# Side-chain replacements in a minibinder for a winged helix-turn-helix protein

The target is a winged helix-turn-helix domain-containing protein from the Enterobacter cloacae complex.

Target sequence: MNRLINCYGNFESERLKIKNNRVVYLKSNHAMIKLAKNQHKLLICLIAEINCKQKIIERLWGGGDTSHDNKYNQLIFKLRKSLSAAGFPDDTILTIHRYGVCLNKNLLVKKTDPLLMKHDTLI

Starting binder sequence: QNEDEAFLIELARYLAKLSKGFKNDKKKQRRFLRYVRKFVSGEASPSEEAEFFRLYQELNKAQQ

This is the structural model for those sequences.
């Protein structure tokens, strides 16, 4: 699990910032959006690198019947549509054929920590 | 906290620049800037936040 996520869903990388009020920022172009509750939960799943469809469904709704497949597909579609309308790149959410979905890896690049950078310099 | 403050200052500056897309409607521009201040400070009500995002989306579409 990405250790920059806390239990309230805050996350920050070089390019992405997510606040616990469900506001998501793309730093490179200042795109921002307030996500619906389940869209936000899905995004947090993907940041935690939970990418398997069945594991995503379990995380969001628990195990269950086929009605979750429809909710999953609809949620992915709506999240992509919302992100695109807000100015996020079309390749923000990627399909992994017959497996699930993931975030584009460029959104998960960790910030260079000033303390870590200073430590590396002192070698 | 300092890093979050610097981000919010940069965001506020960007949103102020973006507000020039409303220059032909000064009432709308002033309203947007008021919502920017509330949004950045975390003082926006849910309805004020929704109106902020509606105006923000309008400005973004106008840039294209």
């Amino acid at each position: 699990m990405n250790r920059l996520i806390n239990c309230y869903g805050n996350f920050e990388s070089e390019r992405l910032k997510i606040k616990n009020n469900r506001v998501v920022y793309l730093k490179s172009n200042h795109a921002m959006i307030k996500l619906a509750k389940n869209q936000h939960k899905l995004l947090i799943c993907l940041i935690a690198e939970i990418n398997c469809k069945q594991k995503i469904i379990e995380r969001l709704w628990g195990g269950g019947d086929t009605s979750h497949d429809n909710k999953y597909n609809q949620l992915i579609f709506k999240l992509r549509k919302s992100l695109s309308a807000a100015g996020f790149p079309d390749d923000t959410i990627l399909t992994i054929h017959r497996y699930g979905v993931c975030l584009n890896k460029n959104l998960l690049v960790k910030k260079t920590d000033p303390l870590l950078m200073k430590h590396d310099t002192l070698i | 906290q300092n890093e979050d403050e610097a981000f919010l200052i940069e965001l506020a500056r960007y949103l102020a620049k973006l507000s020039k897309g409303f220059k032909n409607d000064k009432k709308k521009q002033r309203r947007f800037l008021r919502y920017v201040r509330k949004f950045v400070s975390g003082e926006a009500s849910p309805s004020e936040e929704a109106e902020f995002f509606r105006l923000y989306q309008e400005l973004n579409k106008a840039q294209q």

All structures and binding changes described here are computed predictions, not laboratory measurements.

## L15R

Suppose L15R is introduced into helix 1 of the binder. What happens to its binding?

Result: It probably weakens, and the starting design remains the current lead. Binder L15 rests against target M32, whereas the arginine candidate cannot be placed reliably on the target. A charge may be unwelcome beside this nonpolar methionine.

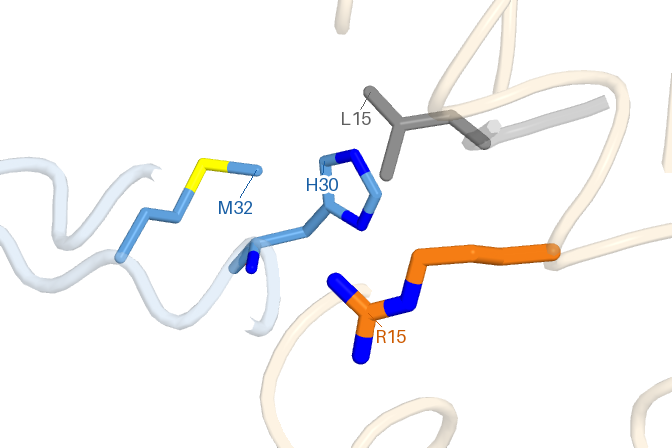
L15R overlaid on the earlier pose near target H30 and M32, with the old side chain gray, the new one orange and target residues blue. These views use one predicted model apiece and draw its polar contacts as dashes; the text counts only contacts that most of the models share.

## L11I

Would you estimate that L11I, in helix 1, improves, impairs or maintains binding?

Result: It likely improves binding, and I11 is carried forward. Like leucine, isoleucine touches target Y25 and M32, but it also reaches H30. Branching closer to the backbone may fit this surface better while keeping the position nonpolar.

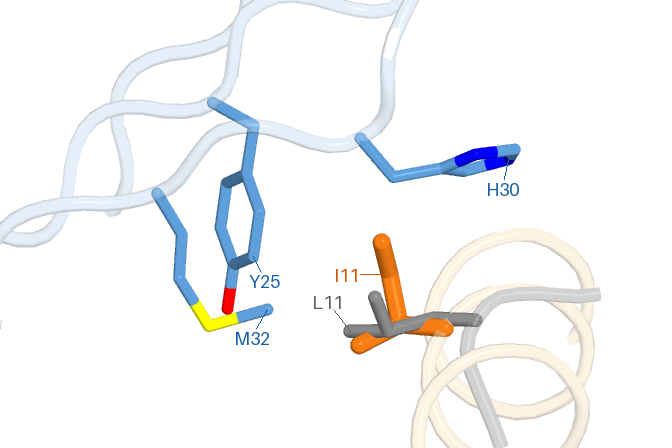
L11I with target Y25, H30 and M32.

## L15I

Is L15I predicted to strengthen or weaken the current lead's binding?

Result: It is predicted to strengthen it greatly, and I15 joins I11 in the current lead. Leucine touches target M32, yet isoleucine makes no lasting target contact, and the binder settles into a different pose.

Binder Y56 moves its hydrogen bond from the backbone of target M32 to that of H30. Binder Q57 now bonds to the M32 backbone and leans on target A86. Meanwhile, binder D4 loses its salt bridge to target K17, and binder F39 leaves target V23. The benefit therefore seems indirect, perhaps arising from a better seating of helix 3.

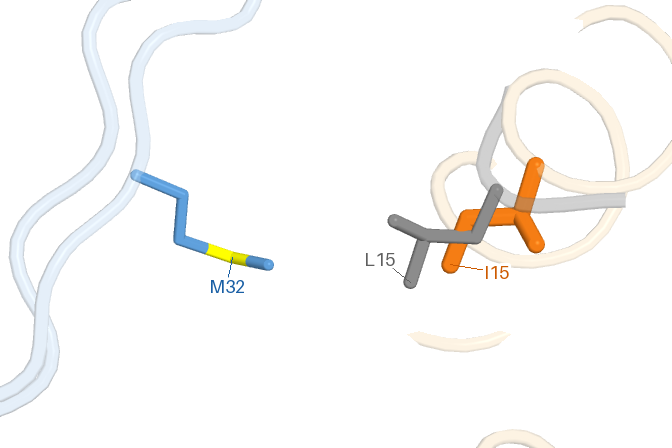
L15I with target M32.

## F7N

Suppose F7N is made in helix 1. How does binding respond?

Result: It probably weakens sharply, so F7 stays. Phenylalanine lies against target K17 and Y25, while asparagine keeps only K17 and the pose changes. A small polar amide is presumably a poor substitute for a broad ring next to the target's tyrosine.

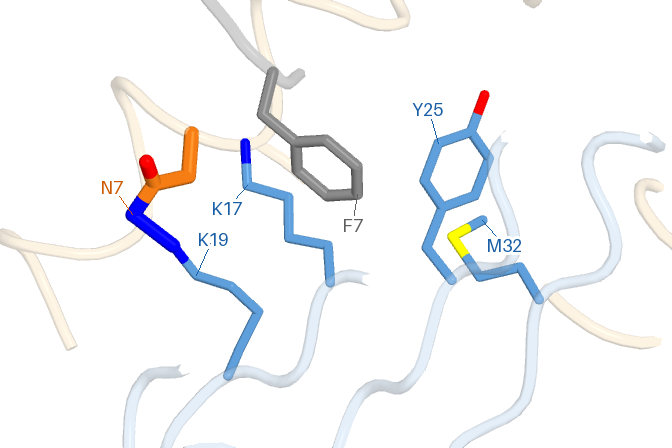
F7N with target K17, K19, Y25 and M32.

## Y14L

Do you expect Y14L, in helix 1, to improve, impair or maintain binding?

Result: It likely impairs binding severely, and the current lead keeps Y14. Both side chains touch target H30, so the contacts alone do not explain the loss. Possibly a flat tyrosine ring suits the histidine better than a branched aliphatic group does.

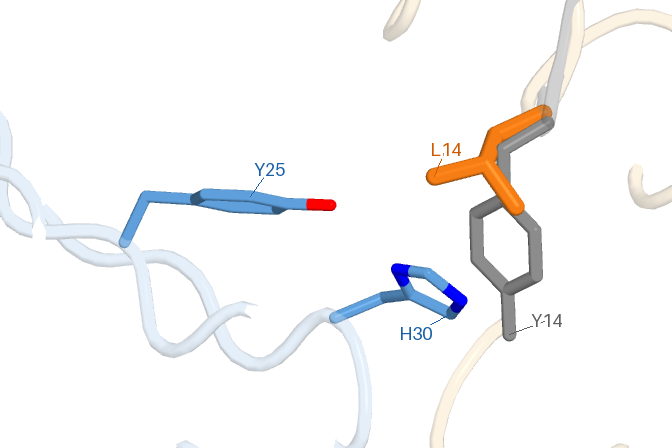
Y14L with target Y25 and H30.

## F53Y

Is F53Y, in helix 3, predicted to strengthen or weaken binding?

Result: It is predicted to weaken it, and the candidate is set aside. Binder F53 spans target V23, M32, I33 and K34, but tyrosine retains only M32 and K34. Both lost partners are nonpolar, suggesting that the added hydroxyl keeps the ring from settling into this patch.

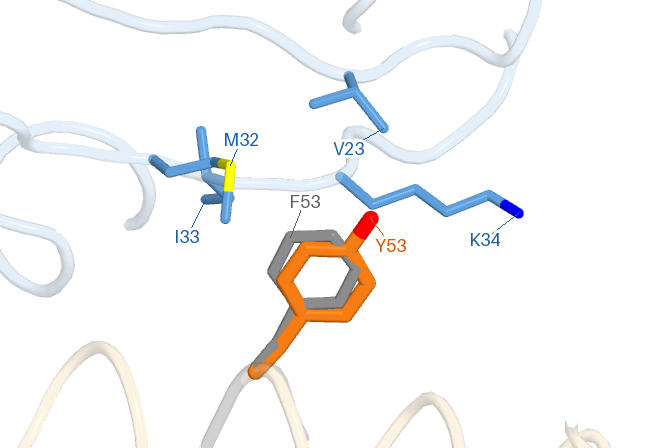
F53Y with target V23, M32, I33 and K34.

## Y56F

Suppose helix 3 receives Y56F. What happens to binding?

Result: It probably becomes much weaker, so Y56 is retained. Either ring sits against target M32, but phenylalanine lacks the hydroxyl that bonds to the backbone of target H30. Since only that group is removed, the hydrogen bond appears to be an important anchor.

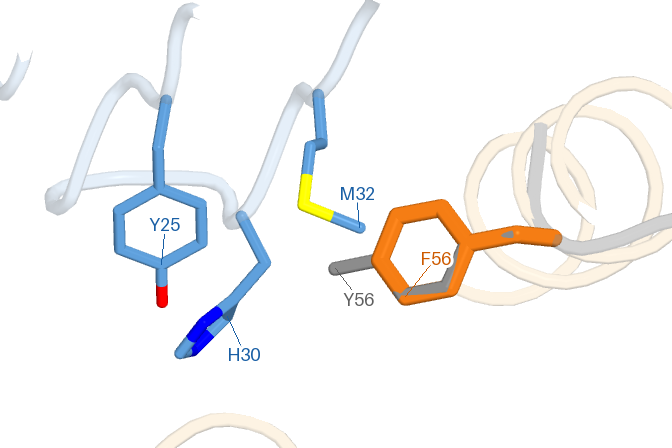
Y56F with target Y25, H30 and M32.

## F53M

By your estimate, does F53M in helix 3 improve, impair or maintain binding?

Result: It likely impairs binding, and F53 stays. Methionine holds on to target M32 and I33 but gives up V23 and K34. Taken with F53Y, this suggests that the site prefers a side chain that is both flat and fully nonpolar.

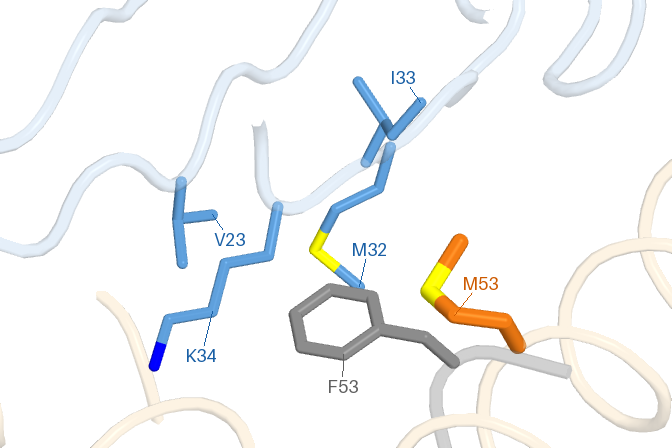
F53M with target V23, M32, I33 and K34.

## Y14E

Is the Y14E candidate predicted to bind more strongly or more weakly?

Result: It is predicted to bind more weakly, leaving the current lead unchanged. Glutamate still touches target H30, and binder E10 gains contact with target Y25. However, binder N60 loses its packing against target H30 and its hydrogen bond to that residue's backbone, while binder Q64 loses its bond to the backbone of target N29.

Both replacements at position 14 remove the ring, which may be what matters. Leucine fares worse than glutamate, so nonpolar character alone seems insufficient.

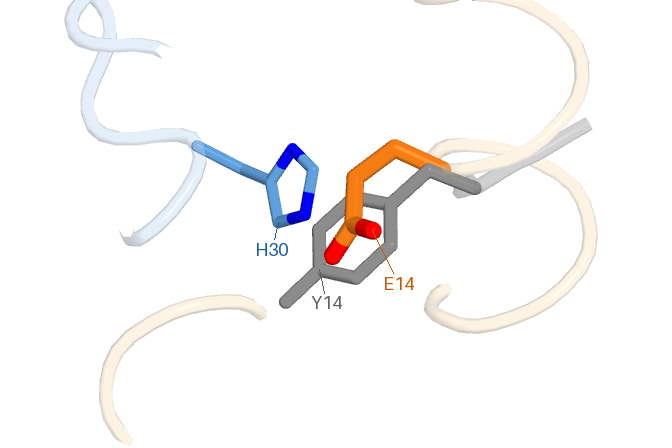
Y14E with target H30.

## Q1L

Suppose Q1L is introduced in the loop at the binder's N-terminus. What happens to binding?

Result: Probably very little changes, and Q1 is kept. Neither glutamine nor leucine stays in contact with the target, so the added nonpolar surface apparently has nothing to engage.

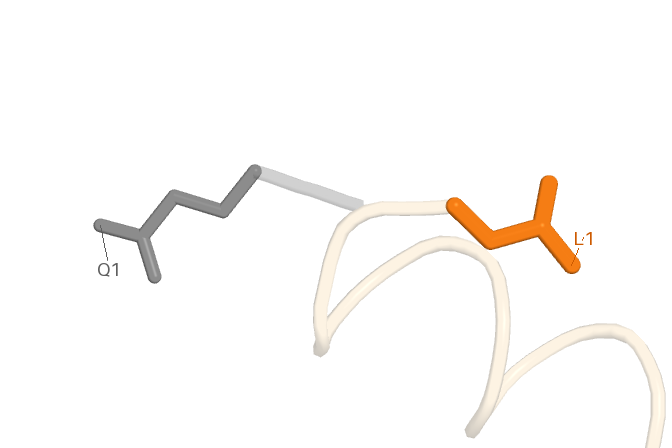
Q1L, with the old binder overlaid on the new pose.

## F7L

Would you expect F7L, in helix 1, to improve, impair or maintain binding?

Result: It likely impairs binding and is not adopted. Leucine touches target K17 and Y25 just as phenylalanine does, so no lost partner accounts for the decline. The setback is smaller than with asparagine, consistent with nonpolar bulk doing part of the job and an aromatic ring doing it better.

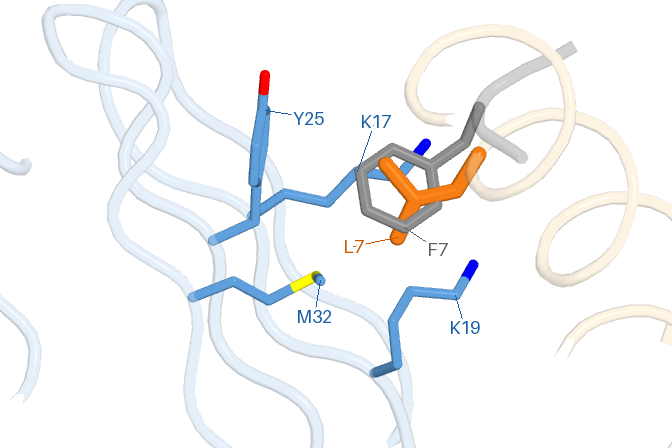
F7L with target K17, K19, Y25 and M32.

## F52Y

Is F52Y, in helix 3, predicted to strengthen or weaken binding?

Result: It is predicted to weaken it greatly, so F52 remains. Binder F52 presses against target M32, while the tyrosine candidate has no dependable bound arrangement to inspect. One possibility is that the snug, nonpolar surroundings cannot accommodate a hydroxyl.

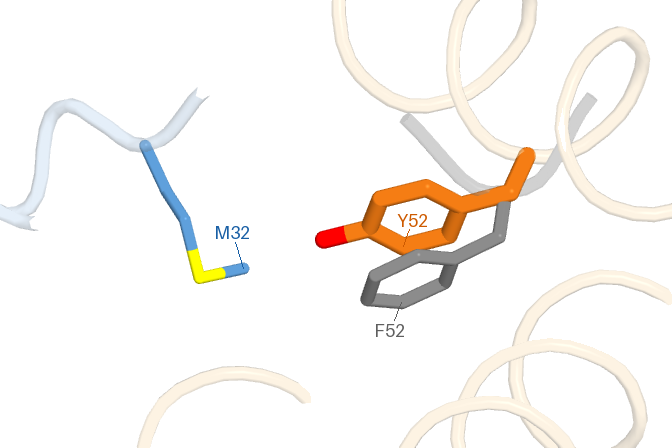
F52Y overlaid on the earlier pose, with target M32.

## F52L

Suppose the same position receives F52L instead. How does binding respond?

Result: It probably falls steeply, and the current lead keeps F52. Leucine loses the contact with target M32 and finds no other stable partner. With tyrosine also faring badly, this position seems to need both the reach of phenylalanine and its nonpolar tip.

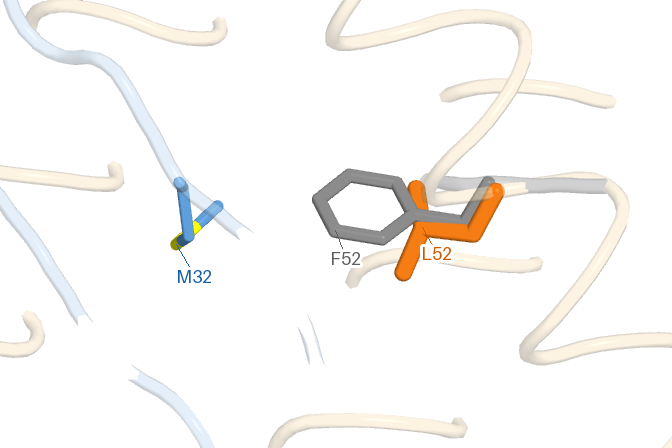
F52L with target M32.

## E49K

Would you estimate that E49K, in helix 3, improves, impairs or maintains binding?

Result: It likely impairs binding severely, so E49 stays. Binder E49 lies against target K34 and forms a salt bridge with it. The lysine candidate's position on the target is uncertain, but reversing the charge would plausibly turn that attraction into repulsion.

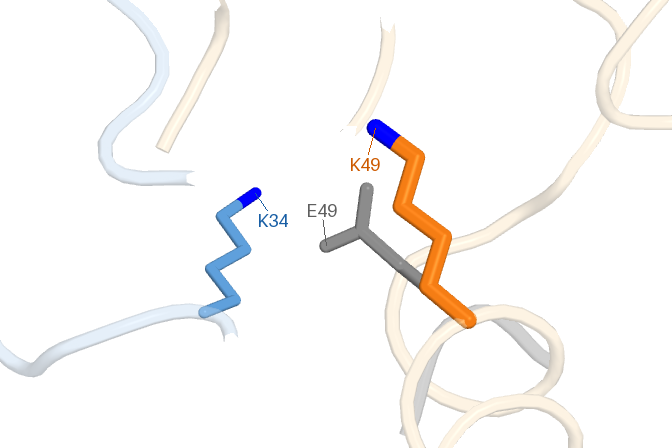
E49K overlaid on the earlier pose, with target K34.

## E3A

Is E3A, in helix 1, predicted to strengthen or weaken binding?

Result: Neither; predicted binding stays about the same, and E3 is kept. In the current lead, binder E3 sits near target E12, another negative charge. Alanine removes that pairing and only grazes target K17, suggesting that any repulsion here costs little.

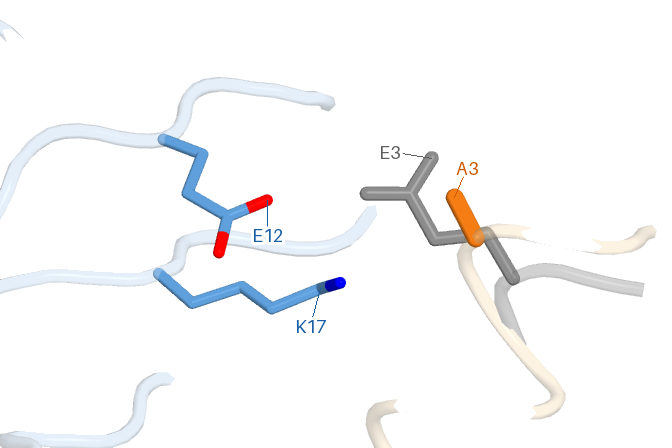
E3A with target E12 and K17.

## F39W

Suppose F39W is introduced into helix 2. What happens to binding?

Result: It likely improves, and W39 enters the current lead. Binder F39 has no persistent target contact at this stage, whereas tryptophan reaches target M32. Its larger ring system probably closes a gap in the packing around the methionine.

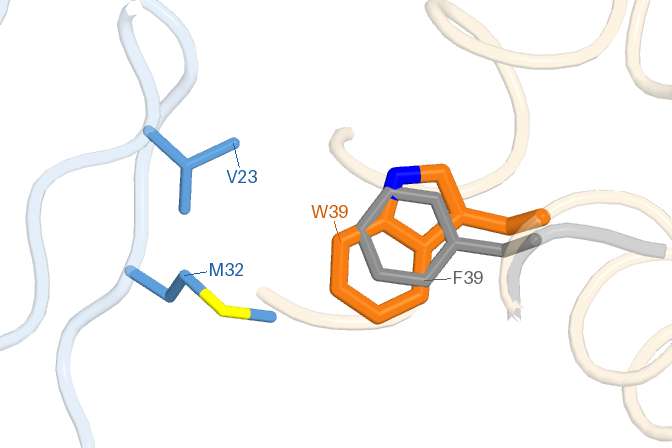
F39W with target V23 and M32.

## The resulting design

The best design overall carries L11I, L15I and F39W. It is predicted to bind far better than the starting binder, and its interface is modelled with confidence.

Final sequence: QNEDEAFLIEIARYIAKLSKGFKNDKKKQRRFLRYVRKWVSGEASPSEEAEFFRLYQELNKAQQ

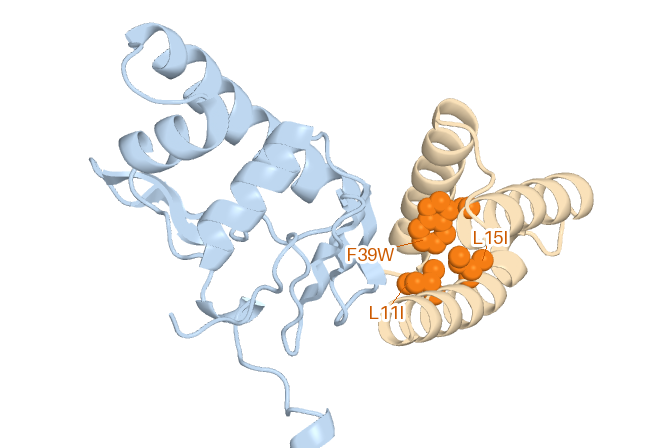
The whole final complex, with the target pale blue, the binder pale orange and the side chains from L11I, L15I and F39W as orange spheres.

## What this target wants from a binder

The predictions favor a nonpolar, largely aromatic cradle around target M32, built from binder I11, W39, F52, F53 and Y56. Of the side chains tried, phenylalanine does best at 52 and 53, tryptophan at 39, and isoleucine at 11 and 15, although I15 seems to act indirectly. Beside this cradle, rings are preferred at binder F7, against target K17, K19, V23 and Y25, and at binder Y14, against target H30.

The predictions also favor specific polar partners: binder E49 for target K34, and the hydroxyl of binder Y56 for the target H30 backbone. Binder Q57, N60, K61 and Q64 add modelled hydrogen bonds to the target backbone, and binder D4 pairs with target K19, but no candidate tests these positions.

For predicted binding, avoid positive charge at binder positions 15 and 49, losing the ring at 7, 14, 52 or 53, adding a hydroxyl at 52 or 53, and removing the one at 56. The replacements tried at positions 1 and 3 make little difference.